# Editing a minibinder against a DinB-like protein

The target is a DinB-like domain-containing protein from *Deinococcus*, or possibly one domain of it.

Target sequence: MNEVLKEFQETLESAHQKLYAMPAALTDAPWAQGKWTRKQVLGHLIDSASTNHQRFVRGQLADHAVIPGYHPDAWVEVQKYQELPWLTILNLWYAYNQHLLGIASKIPAEKYGNVIQIAGETFEAPLQWWVTDYVRHLRHHLGQIFSGLDSDDTTSG

The starting binder has 74 residues: MTEDEKIFEEILDKAEEMLDNGESANTVKRFIQYYGEENNNEDLLAVAKAYDEFYGDDDEEILREILEKFFEAR

Modelled complex:
């Protein structure tokens, strides 16, 4: 768990600097042809933070928590992240994730084994695994936001 | 068949069953990721990684294509 929390903290600090320096034209552009814009991806990361806020808190309050899933595309569409200023999206994303890092860092070790399941689905896993999966998902989507910067350079690999 | 190969086949069969029962592609990917980690199974982790590389949405069609490719490559 400590390695995951260190990775979480380092990811937030590194990404925050790069996101803050992002040229406005790139924030409005898709990260790849036919995909979400960077505003939409970062907005999706706010939605992921909101959902995992429920998992991180409720997973400490019950031995087995059944928590609603969400529909990523529908949520991005309804919230119209594309129409927001980049800094509005960025500031909420960063502040919310700083709060989640604080929550995750204070989970008592005896709570790591509490089970979380998405309502209506059969998969379940310990709270500790959901924290690890959150950081993996966060890093994955940040990779999408940053990888589009090299989309025209096929010779670099 | 090695123990890793048995686990791989069992988990991918279950993953297809979960999709057939209407579970989301994201949940099925989590299932594969979880058991890949629990069993230190590199082939399962490769499936989860392949889905992540093509993931733009909760995409059942892409996940089924990936599962099929990994079954056939065995």

The site on the target includes helical residues W129, W130, D133, R136 and H140, strand residues I118, A125 and P126, and loop residues E121, T122 and F123. Target residues W31, K35, W36 and D73 also border it.

All structures and binding effects here come from calculation, not experiment. Each design edits the template, meaning the best binder so far, and is compared with it.

## Design 1: E37D

Binder E37, in helix 2, hydrogen bonds to target W129 and forms a salt bridge with target R136. The prediction is that E37D strengthens binding. Aspartate keeps both interactions and also packs against W129, so the shorter acid probably fits more snugly. This design becomes the template.

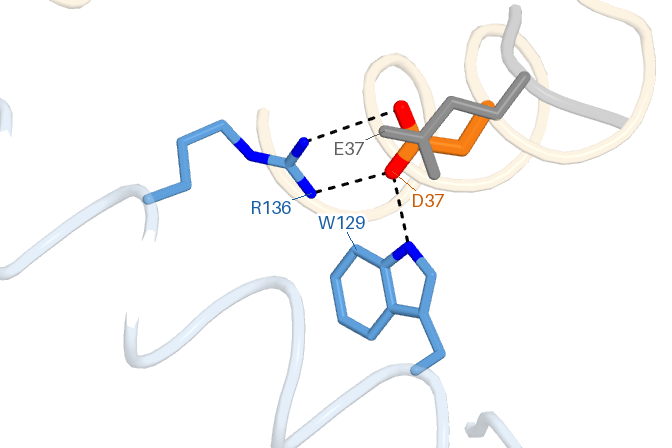
E37D beside target W129 and R136, with the old side chain gray, the new one orange and target residues blue. These views use one predicted model apiece and draw its polar contacts as dashes; a bond that most other predictions lack is treated as absent in the text.

## Design 2: S24Y

Binder loop residue S24 hydrogen bonds to target E121 through both backbone and side chain. For binding to the target, S24Y is predicted to be detrimental. Tyrosine makes no lasting contact, perhaps because its ring cannot fit where the small hydroxyl sits. The template keeps serine.

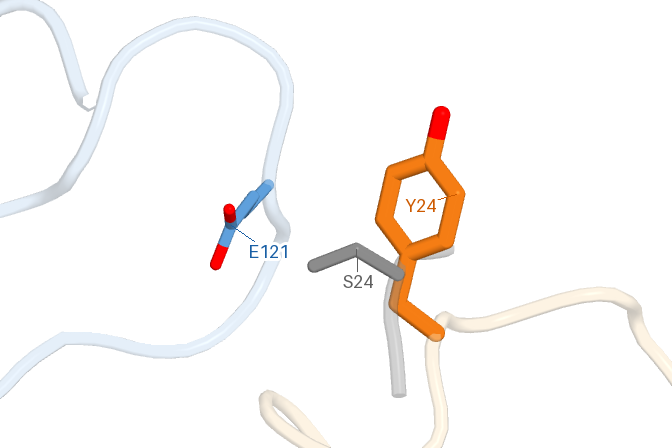
S24Y with target E121.

## Design 3: Q33W/E53T

Binder Q33, in helix 2, rests against target W129 and R136, while E53, in helix 3, only grazes target H140. With Q33W/E53T, the complex is expected to form less readily. Tryptophan retains only the R136 contact, threonine still grazes H140, and binder S24 loses a hydrogen bond to target E121. The bulky ring may fit poorly, but the two effects cannot be separated. Neither edit is kept.

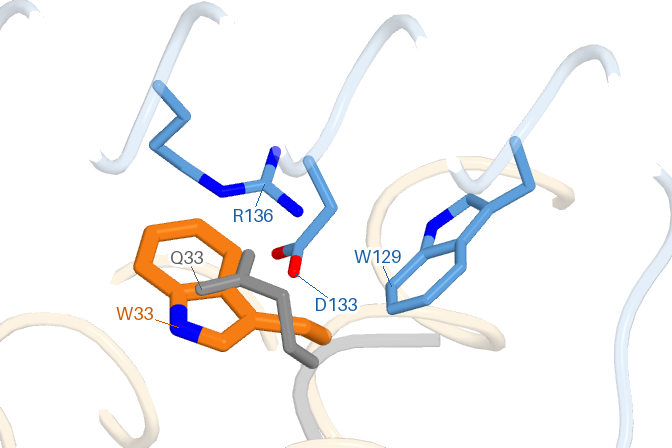
Q33W with target W129, D133 and R136.

## Design 4: F31V

Binder F31, in helix 2, lies against target F123. The calculations suggest that F31V weakens binding. Valine still reaches F123, but binder S24 loses its backbone bond to target E121. A smaller side chain, and one less suited to a helix, probably supports this patch less well. Phenylalanine stays.

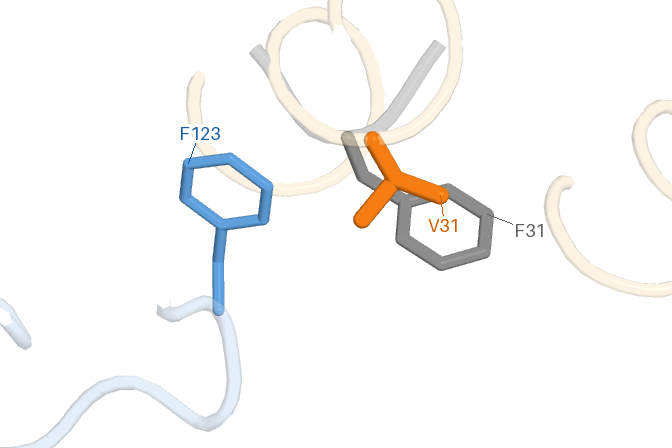
F31V with target F123.

## Design 5: D37H

Binder D37 engages both W129 and R136 of the target. For predicted binding, D37H is severely detrimental. No reliable bound arrangement emerges, so new contacts cannot be described. Losing the negative charge opposite R136 is a plausible cause, and the edit is dropped.

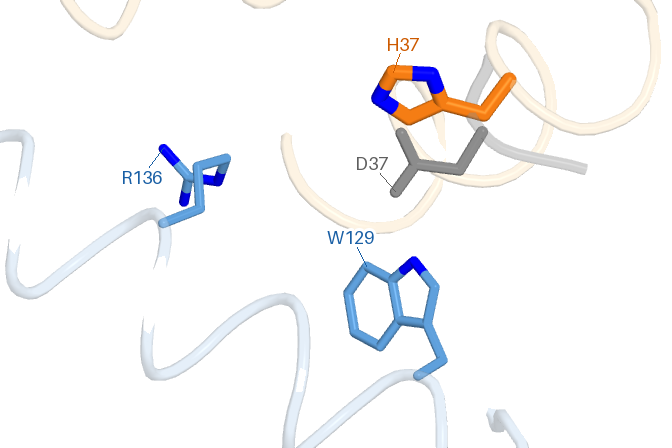
D37H with target W129 and R136.

## Design 6: R30K

Binder R30, in helix 2, packs against target I118, F123, W129 and W130 and pairs with D133, but lies near the target's positive R55. If the binder undergoes R30K, its complex is expected to form more readily. Lysine gives up I118 while keeping the aromatic contacts and salt bridge. Its slimmer tip may be easier to accommodate near R55. The template now carries E37D/R30K.

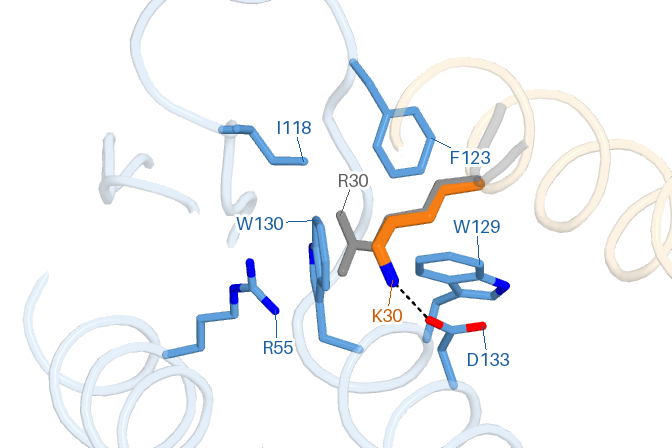
R30K with target R55, I118, F123, W129, W130 and D133.

## Design 7: Q33R

Binder Q33 offers a neutral side chain to target W129 and R136. The prediction is that Q33R weakens binding. Arginine keeps both contacts and gains a salt bridge with target D133, but brings positive charge close to R136. Repulsion may outweigh the new pairing, especially as binder K30 already engages D133. Glutamine stays.

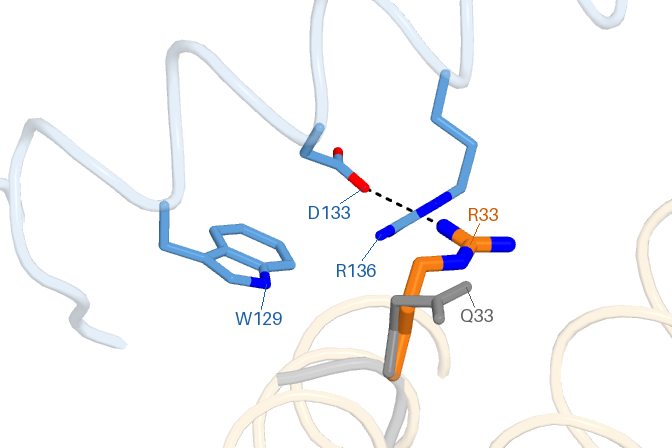
Q33R with target W129, D133 and R136.

## Design 8: Y34D/F54Y

Binder Y34, in helix 2, covers target F123, A125, P126 and W129, whereas F54, in helix 3, has no persistent target contact. For binding, Y34D/F54Y is computed to be highly detrimental. The complex has no dependable model. Replacing a ring with a charge on a nonpolar patch is the likelier cause, although this pair alone cannot establish that. The template is unchanged.

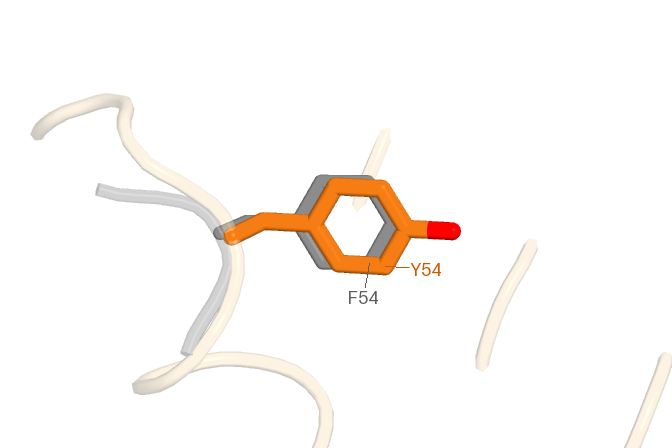
F54Y, with the variant laid onto the earlier design's pose and no target residue near enough to draw.

## Design 9: K14R

Binder K14, in helix 1, makes no sustained contact with the target. With K14R, the complex should form about as readily, according to the model. Arginine also stays clear of the target, as suits a conservative change outside the interface. Binder D37 loses its packing on target W129 without evident cost. The edit is not kept.

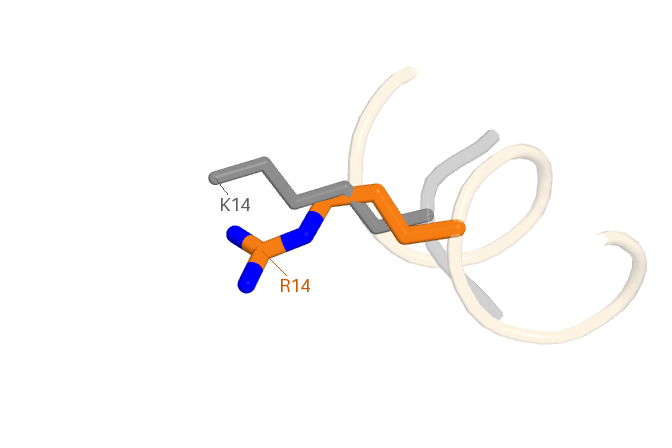
K14R, with no target residue near enough to draw.

## Design 10: D37W

Binder D37 presents a small acid to target W129 and R136. The calculations suggest that D37W weakens binding. Tryptophan packs on target Q128, W129 and T132 but loses the hydrogen bond and salt bridge. Binder D52 picks up R136, while E23, S24 and T27 lose contacts around target E121 and I118. Added surface apparently cannot replace the well-placed acid, which stays.

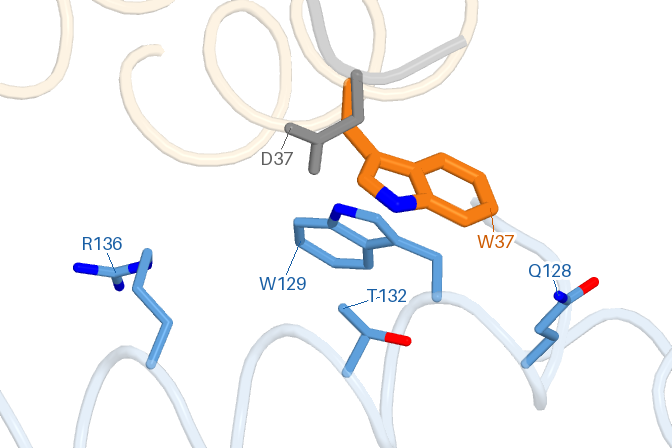
D37W with target Q128, W129, T132 and R136.

## Design 11: F54Y

Binder F54 has no regular partner on the target. For binding, F54Y alone is predicted to be roughly neutral. The residue gains a backbone hydrogen bond to target K35, with no clear benefit, and is not kept. This points to Y34D as the main source of the loss in design 8.

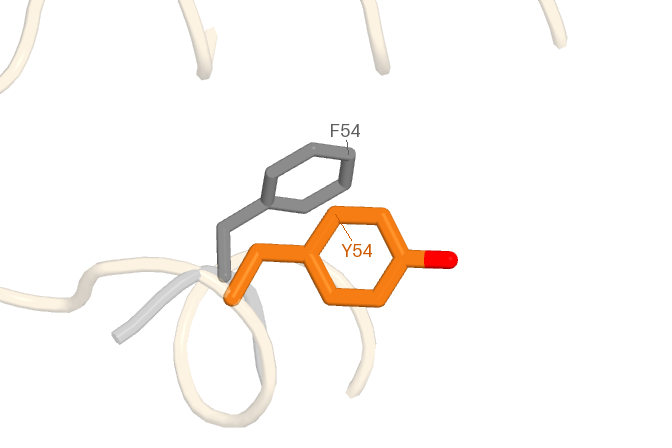
F54Y, with no target residue near enough to draw.

## Design 12: Y55N

Binder loop residue Y55 leans on target K35. If the binder undergoes Y55N, its complex is expected to form about as readily. Asparagine packs on target W31 instead, and binder D37 loses its packing on target W129. One modest contact seems to replace another. The template keeps tyrosine.

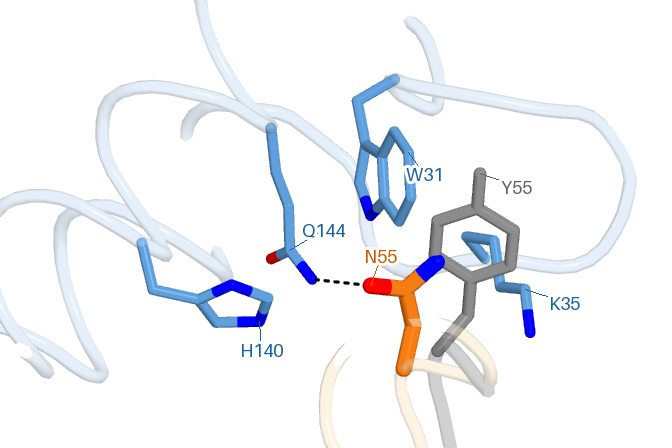
Y55N with target W31, K35, H140 and Q144.

## Design 13: Y55Q

Here glutamine replaces binder Y55 beside target K35. The prediction is that Y55Q leaves binding essentially unchanged. Glutamine only brushes target W31, K35, W36 and Q144, which suggests that the ring contributes little. The template stays as it is.

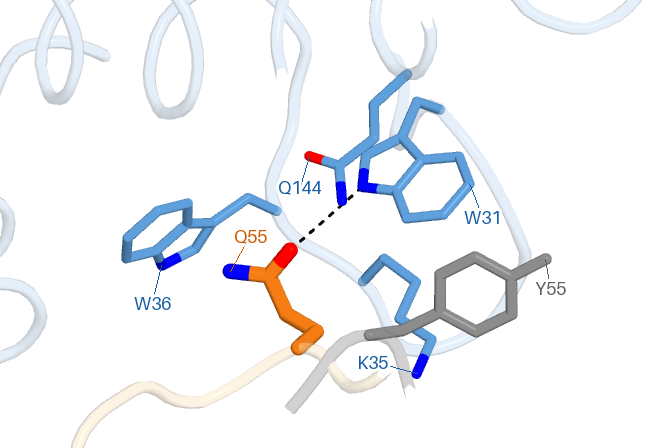
Y55Q with target W31, K35, W36 and Q144.

## Design 14: E23W/F31Y

Binder loop residue E23 packs on target E121 and T122 and hydrogen bonds to the backbone and side chain of T122, despite sharing the charge of E121. Binder F31 touches target F123. For modelled binding, E23W/F31Y is strongly detrimental.

Tryptophan packs on all three target residues but loses the hydrogen bonds, while tyrosine retains F123. Binder D52 gains packing on target H140, and T27 loses target I118. The missing bonds may explain the decline, though the added hydroxyl could contribute. Both edits are discarded.

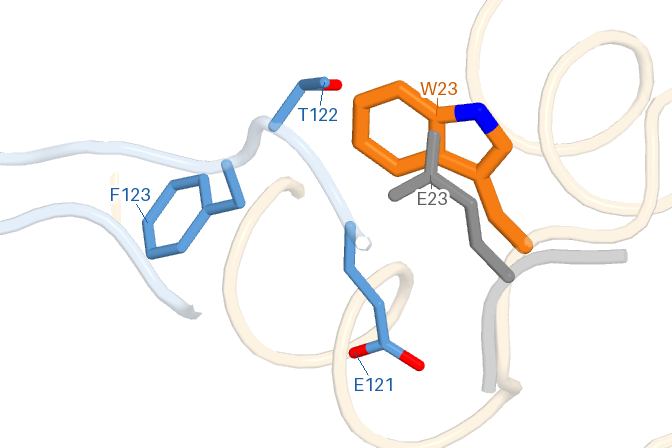
E23W with target E121, T122 and F123.

## Design 15: D52Q

Binder D52, in helix 3, makes only glancing contact with target H140. With D52Q, the complex is predicted to form less readily. Glutamine packs on H140 and bonds to it through its backbone, but binder S24 loses its backbone bond to target E121, and T27 loses target I118. The local gain may come at the expense of the fit elsewhere. Aspartate stays.

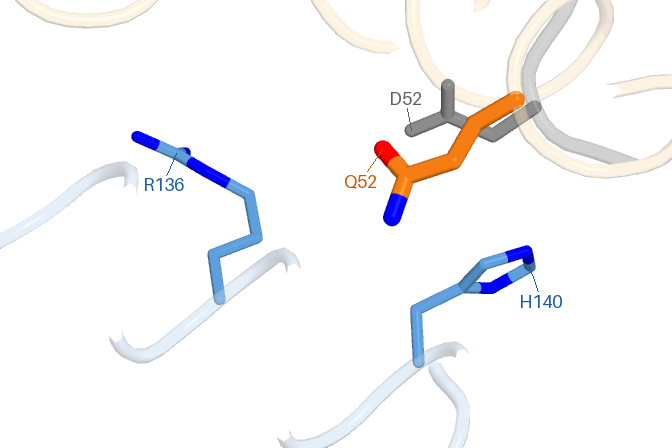
D52Q with target R136 and H140.

## Design 16: F31A/D37L

Binder F31 meets target F123, and binder D37 holds target W129 and R136. The calculations suggest that F31A/D37L greatly weakens binding. Alanine still touches F123, but leucine scarcely reaches W129. Binder Q33 and D52 form new polar contacts with R136, and Q33 leaves W129. Designs 4, 5 and 10 suggest that both edits could be costly, though their shares are unknown. Neither is kept.

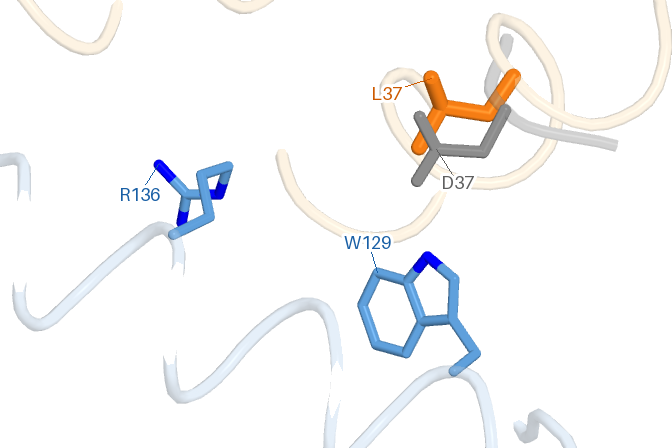
D37L with target W129 and R136.

## Design 17: Y55D/D57H

In the same binder loop, Y55 rests on target K35, and D57 sits against the like-charged target D73. For binding, Y55D/D57H is predicted to be beneficial.

Binder D55 forms a salt bridge with target K35, hydrogen bonds to Q144 and packs on W31 and K35. Binder H57 packs on target W36 and hydrogen bonds to D73. The pair appears to add an attraction and remove a repulsion, but neither edit is tested alone. Both join the template.

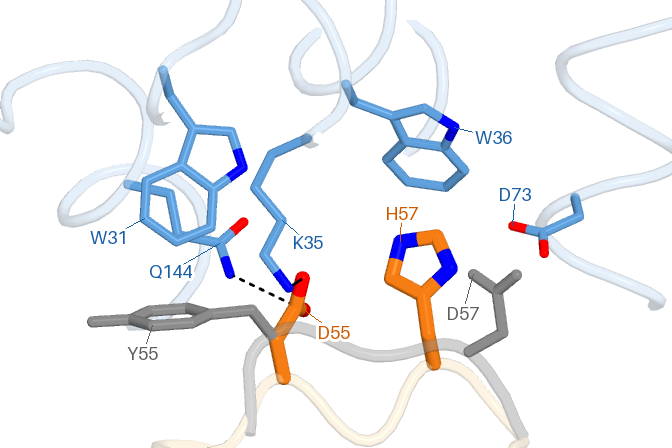
Y55D/D57H with target W31, K35, W36, D73 and Q144.

## Design 18: E23D

Binder E23 hydrogen bonds to target T122 beside the negative E121. If the binder undergoes E23D, its complex is expected to form about as readily. Aspartate preserves the packing, the hydrogen bonds and the nearby like charge, so either acid seems to serve. The template keeps glutamate.

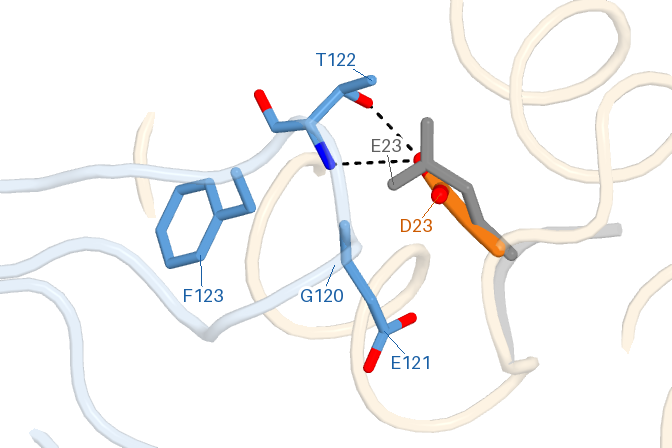
E23D with target G120, E121, T122 and F123.

## What the target favors

The best binder is design 17, carrying R30K/E37D/Y55D/D57H. Its interface is modelled with confidence, and it is predicted to bind far better than the starting binder.

Final sequence: MTEDEKIFEEILDKAEEMLDNGESANTVKKFIQYYGDENNNEDLLAVAKAYDEFDGHDDEEILREILEKFFEAR

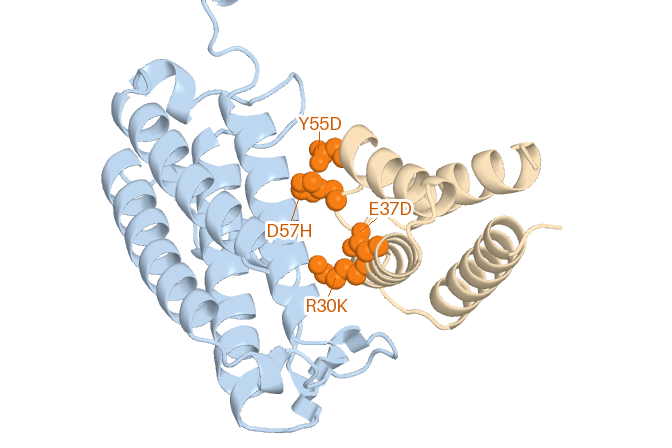
The final complex, with the target pale blue, the binder pale orange and side chains changed from the start as orange spheres.

Binder helix 2 carries the core of the interface. The predictions favor a short acid at 37 for target W129 and R136, and lysine at 30 to cross the aromatic patch to target D133, even though target R55 remains close. They favor keeping rings at 31 and 34 against target F123 and its neighbors, and neutral glutamine at 33.

At the edges, they favor an acid at binder 23 for target T122, with S24 and T27 bonding to target E121. Aspartate at 55 together with histidine at 57 complements target K35, Q144 and D73.

The changes they disfavor are removing the acid at 37 or 52, adding positive charge beside target R136, shrinking the core rings and putting bulky residues in place of the hydrogen-bonding ones at 23 and 24. In these models, a new contact often fails to help when established ones are lost with it.